Substitutions in an antibody Fv designed against a Paracoccaceae antitoxin protein

The target was the antitoxin Xre/MbcA/ParS-like toxin-binding domain-containing protein from Paracoccaceae.

Target sequence: MDQLIAEIEVYTAARGISPQNLLRKVINAPWGQWQKWKDGTSSPTMIIADKLRDFMVANPAVETPEDAT

Starting Fv, numbered sequentially along each chain: VH: EVQLQQSGPGLVKPSQTLSLTCAISGDSINDIYTVWNWIRQSPSRGLEWLGRTFVYNKVLNDYAVSVKSRITINPDTSKNQFSLQLNSVTPEDTAVYYCARGRYSVTEDSVSYWFDVWGQGTMVTVSS VL: QAVVTQPASVSGSPGQSITISCTGTSSVMGDGVHVSWYQQHPGKAPKLIIYENSKRPSGISYRFSGSKSGNTASLTISGLQAEDEANYYCSSYTGKVSFGGGTKVTVL

Folding the sequences together gives this model.
């Protein structure tokens, strides 16, 4: 869990978006979900963690240079 | 106390590669909460962010669009250093170059990024 | 040309308060965008004085304060002293780093 929190922090910092916006987009998390994970009052399931990691891999924080055709 | 010590030549000829090194003491290049940046400053352009490297699970590099085709930032974790290479320089690349430690904070609705430690600066002149 | 705009110069007498503005469009300076401020004396590297709009790092005098409202961030220097004479830069972050053009502070 601490590893996932750190991964999200790095990713969102690099993208310039908030962690709650990421959680909202990927898992439709209610407002305050990020803070509960940070405080340790709740944790993601393994399925939720995998969803977030899969999204971050599919949507890299650094824009990959590519020809748009 | 974290310190960034820069080294590299101050005079580079046009079309050559500008190369600088930033040595880190008092911190680790692998620190997850830090980002390592190059920034330059000239009278005509002011402060200009050039790029950064994240050295976490793997090396991630992020470069300013204006220099993206010519810039490389290389971390060297064994030496606790990171470098800047800028290819094909012109006189418009004349500037004082700084390395800087970036810090970030994220909250439910915001992201912050700031430079809390700077190298001493290296004046680089691009001239024949 | 500068995405973030600062006045070119601001002056004040010792003991006065001065304020430096830092303004941009909503995409660069809008709600949720945080600003940091840097002081630079001639020949020296910039020094962080404010981060996250209003926080002071350790060792920075409480005479320096920051705020942000709408698309404008402000740095206030109270009790102006001779050593405050320097250039001041704001920076905003949106996934991209944007520096203001800088403000020269003169102490009369």
């Amino acid at each position: 869990m601490d590893q996932l929190i750190a991964e999200i922090e790095v990713y969102t910092a690099a993208r310039g978006i908030s962690p709650q916006n990421l959680l909202r987009k990927v898992i439709n998390a209610p407002w305050g979900q990020w803070q509960k994970w940070k405080d340790g009052t709740s944790s993601p399931t393994m399925i939720i963690a995998d969803k977030l990691r899969d999204f971050m891999v599919a949507n890299p924080a650094v824009e990959t240079p590519e020809d748009a055709t | 106390e974290v310190q960034l010590q820069q080294s590299g030549p101050g005079l580079v000829k046009p079309s050559q590669t500008l190369s600088l090194t930033c040595a880190i003491s008092g911190d680790s290049i692998n620190d997850i909460y830090t980002v390592w940046n190059w920034i330059r400053q000239s009278p005509s352009r002011g402060l200009e962010w050039l790029g950064r490297t994240f050295v976490y699970n793997k090396v991630l590099n992020d470069y300013a669009v204006s220099v993206k085709s010519r810039i490389t930032i290389n971390p060297d974790t064994s030496k606790n250093q990171f470098s800047l290479q800028l290819n094909s320089v012109t006189p418009e690349d004349t500037a004082v170059y700084y390395c800087a430690r970036g810090r970030y904070s994220v909250t439910e609705d915001s992201v912050s990024y700031w430079f809390d430690v700077w190298g001493q600066g290296t004046m680089v002149t691009v001239s024949s | 040309q500068a995405v973030v705009t600062q006045p070119a110069s601001v002056s004040g007498s010792p003991g006065q308060s001065i304020t430096i503005s830092c303004t941009g469009t909503s995409s660069v300076m809008g709600d949720g965008v945080h600003v940091s401020w840097y002081q630079q004396h001639p020949g020296k590297a910039p020094k962080l004085i404010i981060y996250e709009n209003s926080k002071r790092p350790s060792g920075i005098s409480y005479r320096f304060s920051g705020s942000k409202s709408g698309n404008t961030a402000s740095l206030t220097i109270s009790g102006l002293q001779a050593e405050d004479e320097a250039n001041y830069y704001c920076s905003s972050y949106t996934g991209k780093v944007s520096f203001g053009g800088g403000t020269k502070v003169t102490v009369l």

All structures and effects described here were predicted by a structural model and, though plausible, have not been verified by experiment.

The VL Y93Q substitution in CDR-L3 left predicted affinity about the same. Tyrosine had hydrogen-bonded to the backbone of target Ala13 and Ala14, whereas glutamine kept only the bond to Ala13. A new hydrogen bond between VH Tyr33 and target Glu9 may have offset the loss. The starting design remained the current lead.

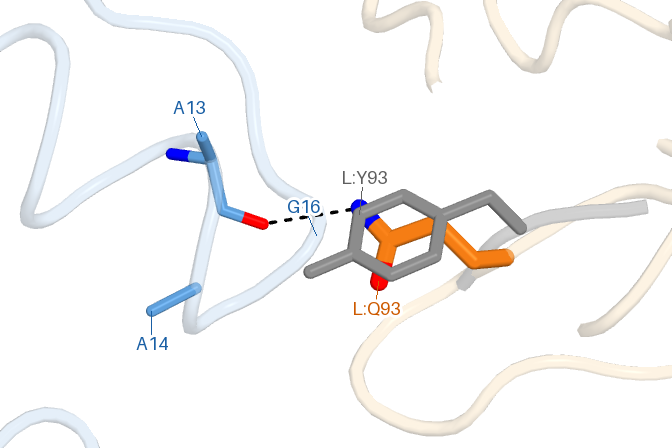
VL Y93Q beside target Ala13, Ala14 and Gly16, with the old side chain in gray, the new one in orange and target residues in blue. The close-ups each come from a single predicted structure, whose polar contacts are dashed; the description keeps to bonds found in a majority of the models.

VH Y104H, in CDR-H3, made little difference to predicted binding and was not kept. Tyrosine had lain across Glu9, Val10 and Ala13 of a target helix, while histidine packed only against Ala13. The contacts did not explain why this loss was tolerated.

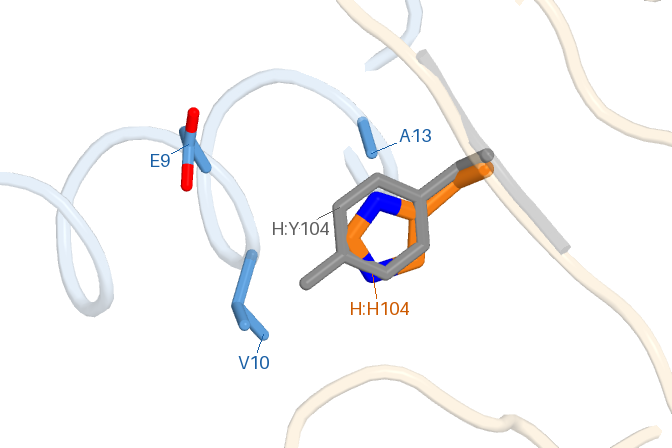
VH Y104H with target Glu9, Val10 and Ala13.

The VH Y104F mutant was a better predicted binder and became the current lead. Phenylalanine covered target Glu9, Val10 and Ala13 as tyrosine had, suggesting that this partly nonpolar patch suited a ring without a polar group. VH Tyr33 also gained a hydrogen bond to target Glu9, although VH Asp109 lost its packing against target Trp31.

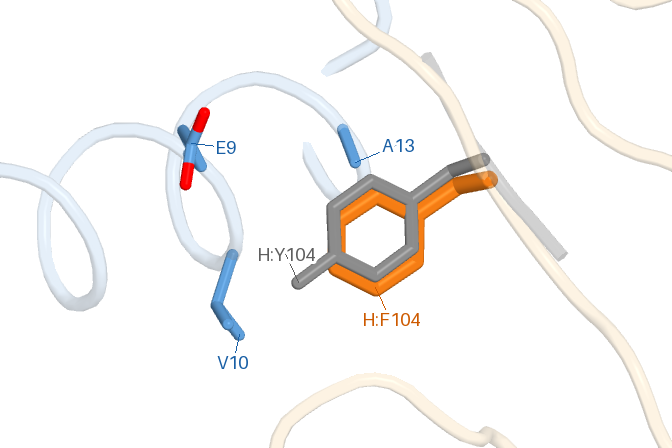
VH Y104F with target Glu9, Val10 and Ala13.

With VH R52K in CDR-H2, predicted affinity fell. Arginine had hydrogen-bonded to the backbone of target Ala14, but lysine only grazed that residue. Longer reach and additional donors probably made arginine the better partner, and it was retained.

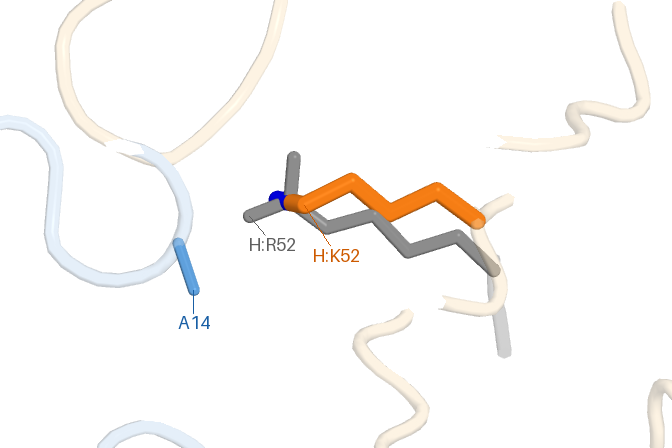
VH R52K beside target Ala14.

The combination of VH F104M, T107K and E108Q in CDR-H3 was predicted to destabilize the complex and was dropped. Methionine kept contact with target Val10 and Ala13 but lost Glu9, and lysine, like threonine, only skimmed the target. VH Gln108 exchanged a backbone hydrogen bond with target Ser18 for one with Gln20. Loss of the ring or a shifted loop may have been responsible, but the effects could not be separated.

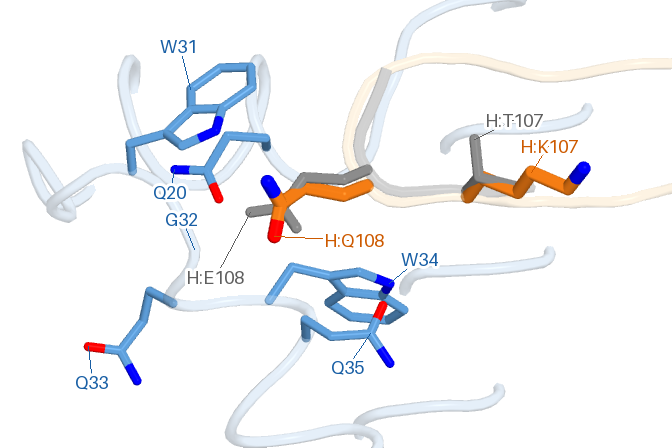
VH E108Q and T107K near target Gln20 and Trp31 to Gln35.

VH N57Q, in CDR-H2, left predicted binding essentially unchanged and was not adopted. Asparagine had brushed target Glu7, and glutamine extended to target Gln3 as well without engaging either firmly.

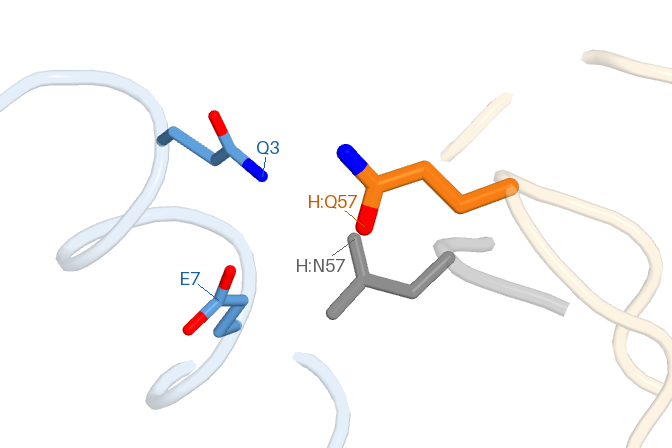
VH N57Q near target Gln3 and Glu7, with the old binder superimposed on the new pose.

When VH R52T, F54L and N61Y were combined in CDR-H2, predicted binding was far weaker, and the current lead stayed. The mutant could not be placed reliably on the target, leaving its contacts unknown. VH Arg52 and Phe54 had both engaged target Ala14, so replacing them plausibly removed an anchor.

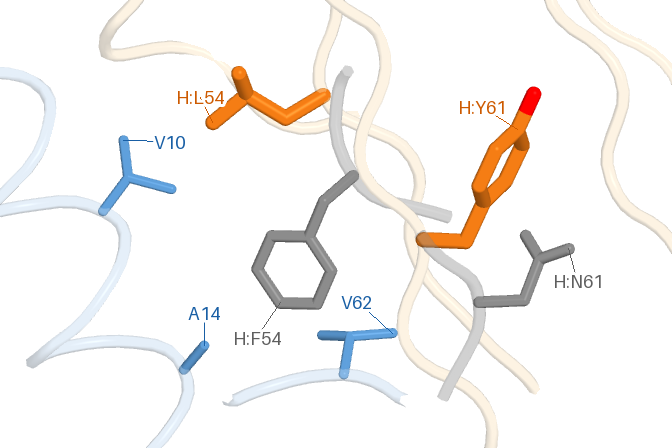
VH F54L and N61Y with target Val10, Ala14 and Val62.

VH E108Y gave a poorer predicted binder and was set aside. The backbone hydrogen bond to target Ser18 survived, but packing against target Trp31, Gly32 and Gln35 did not. The rigid ring may have fitted this surface less well than a flexible chain.

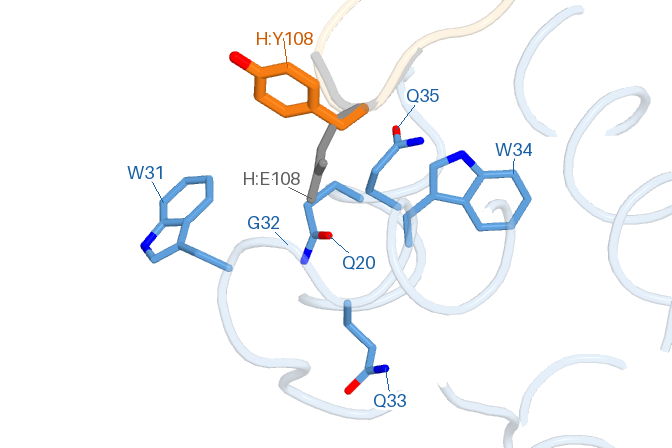
VH E108Y near target Gln20 and Trp31 to Gln35.

With VH V55T, N57L and E108Q together, predicted affinity rose, and all three entered the current lead. VH position 55 had no persistent target contact before or after. Leucine settled against target Glu7, which asparagine had only brushed. Glutamine kept the backbone bond to target Ser18 and added hydrogen bonds to target Gln20 and the Gln35 backbone, consistent with an amide being able to donate as well as accept. Either gain may have contributed.

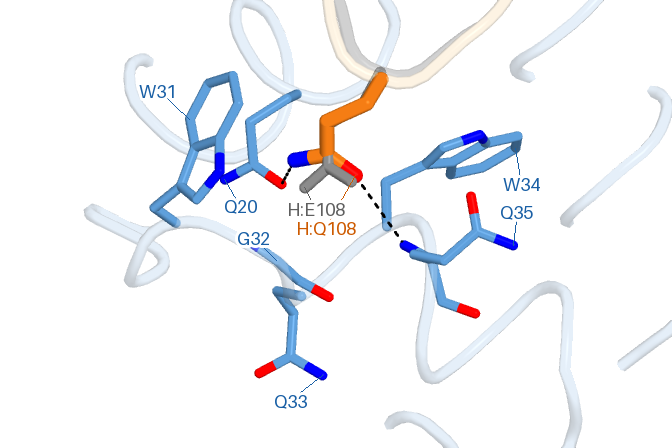
VH E108Q near target Gln20 and Trp31 to Gln35.

The mutant carrying VH Y33R, VH Y56M and VL T94V was a much poorer predicted binder and was discarded. In CDR-H1, arginine lost the tyrosine's hydrogen bond and packing with target Glu9, despite its complementary charge. Methionine lost contact with target Ala6, while valine remained peripheral near target Gly16. A looser hold on the helix was a likely cause, though no single substitution could be blamed.

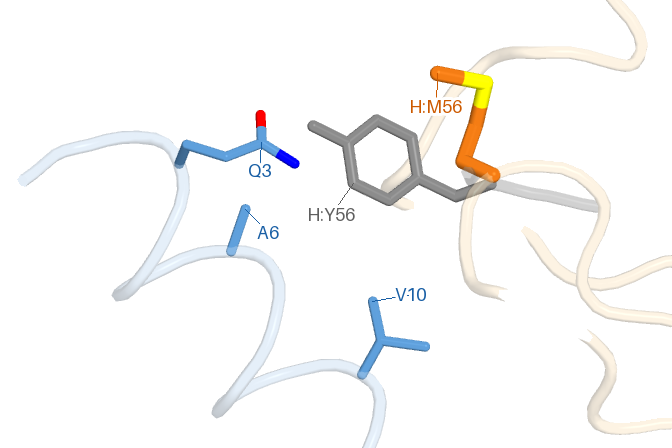
VH Y56M with target Gln3, Ala6 and Val10.

VH L57V, L60W and S110D together decreased predicted affinity and were not kept. Valine scarcely reached target Glu7, tryptophan lay against target Val62 as leucine had, and aspartate, like serine, only grazed target Ser18. VH Ile32 also lost its packing against target Ala6, so reduced coverage of the helix may have accounted for the decline.

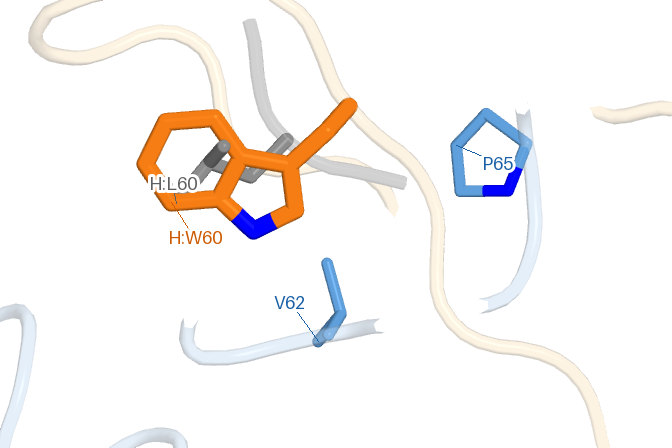
VH L60W with target Val62 and Pro65.

VH I29G in CDR-H1 was predicted to stabilize the complex, and this mutant became the current lead. Neither residue made lasting contact with the target. Nearby, however, VH Ile32 gained packing against target Glu9, and VH Tyr33 gained a hydrogen bond to target Lys38. Glycine may have freed the loop to position these neighbors better.

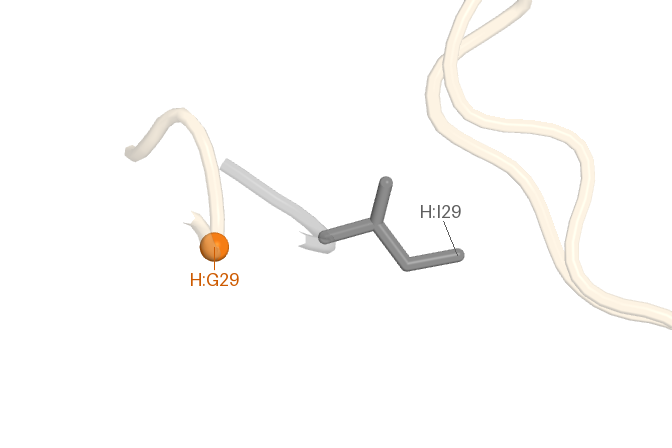
VH I29G with the old binder superimposed on the new pose and no target residue close enough to be drawn.

With VH Y33S, F104S and T107I introduced together, predicted affinity fell sharply, and the mutant was rejected. No reliable binding pose emerged. VH Tyr33 and Phe104 had between them engaged target Glu9, Val10, Ala13 and Lys38, a surface that two serines probably could not cover. The role of isoleucine was unresolved.

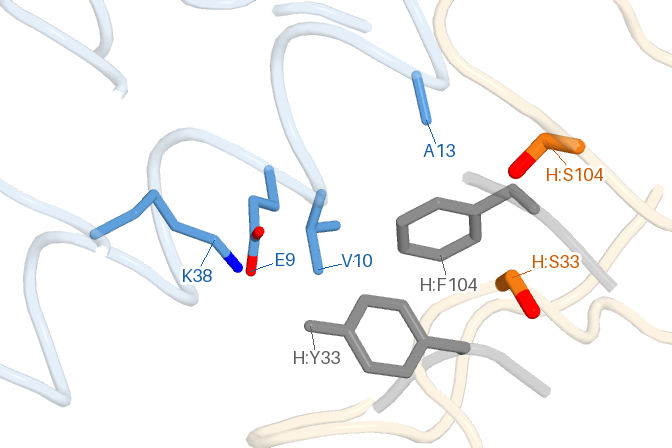
VH F104S and Y33S with target Glu9, Val10, Ala13 and Lys38.

VH I32A, Y56M and L57W jointly made predicted binding far weaker and were not carried forward. Isoleucine had covered target Ala6, Glu9 and Val10, whereas alanine only brushed Val10. Methionine and tryptophan both packed against target Val10, but these contacts apparently did not compensate, and the bulky tryptophan may itself have been unfavorable.

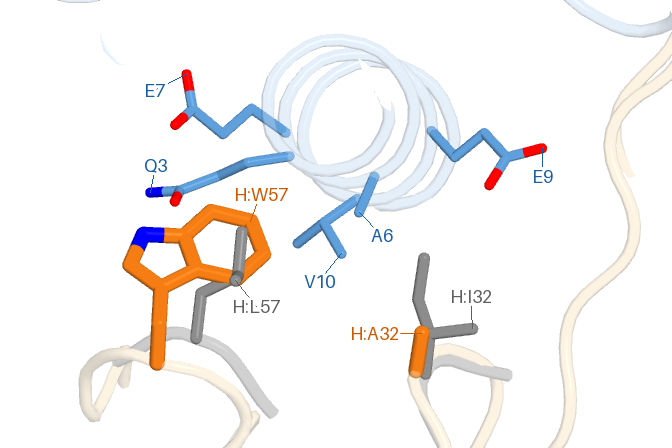
VH L57W and I32A with target Gln3, Ala6, Glu7, Glu9 and Val10.

VH F54V alone was predicted to destabilize the complex greatly, so phenylalanine was retained. The ring had rested on target Val10 and Ala14, while valine held no stable contact. VH Ile32 also lost its packing against target Glu9 and Val10, suggesting that the ring supported neighboring contacts as well as its own.

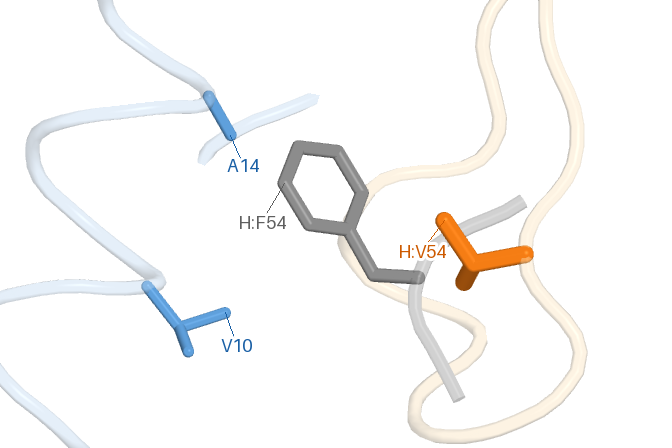
VH F54V with target Val10 and Ala14.

With VL G95I in CDR-L3, predicted affinity decreased steeply, and the current lead was unchanged. Glycine had lightly touched target Ala14, Arg15 and Gly16, and isoleucine still touched the first two. This small difference did not explain the result; the loop may have needed glycine's size or backbone freedom.

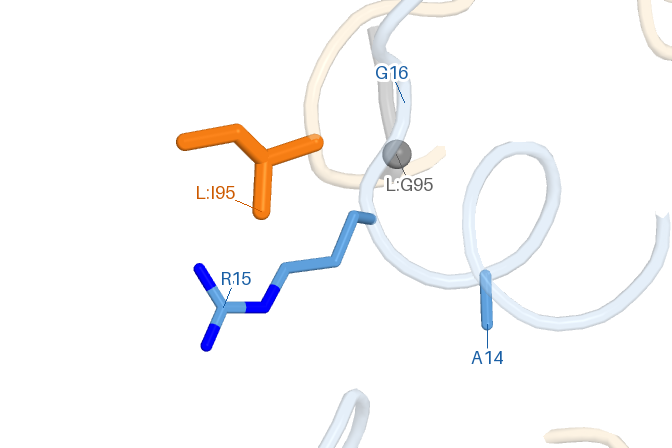
VL G95I with target Ala14, Arg15 and Gly16.

The best design carried VH I29G, V55T, N57L, Y104F and E108Q. It was a far better predicted binder than the starting design, with a confidently modelled interface.

Final sequence: VH: EVQLQQSGPGLVKPSQTLSLTCAISGDSGNDIYTVWNWIRQSPSRGLEWLGRTFTYLKVLNDYAVSVKSRITINPDTSKNQFSLQLNSVTPEDTAVYYCARGRFSVTQDSVSYWFDVWGQGTMVTVSS VL: QAVVTQPASVSGSPGQSITISCTGTSSVMGDGVHVSWYQQHPGKAPKLIIYENSKRPSGISYRFSGSKSGNTASLTISGLQAEDEANYYCSSYTGKVSFGGGTKVTVL

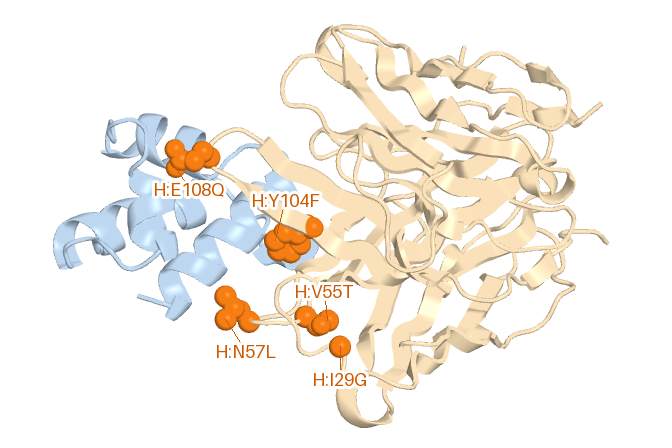
The final complex, with the target in pale blue, the binder in pale orange and side chains that differ from the start as orange spheres.

The predictions favored nonpolar coverage of the target helix from Ala6 to Ala14, supplied by VH Phe54 and Phe104 alongside VH Ile32 and Leu57. Around this patch they favored hydrogen-bonding side chains: VH Arg52 for the target Ala14 backbone, VH Tyr33 for target Glu9 and Lys38, and probably VH Gln108 near target Ser18 and Gln35. VL position 93 accepted tyrosine or glutamine, and glycine was preferred to isoleucine at VH 29 and VL 95. The predictions disfavored valine at VH 54, lysine at VH 52, tyrosine at VH 108, and combinations that shortened VH Ile32 or Leu57 or removed the rings at VH 33 or 104.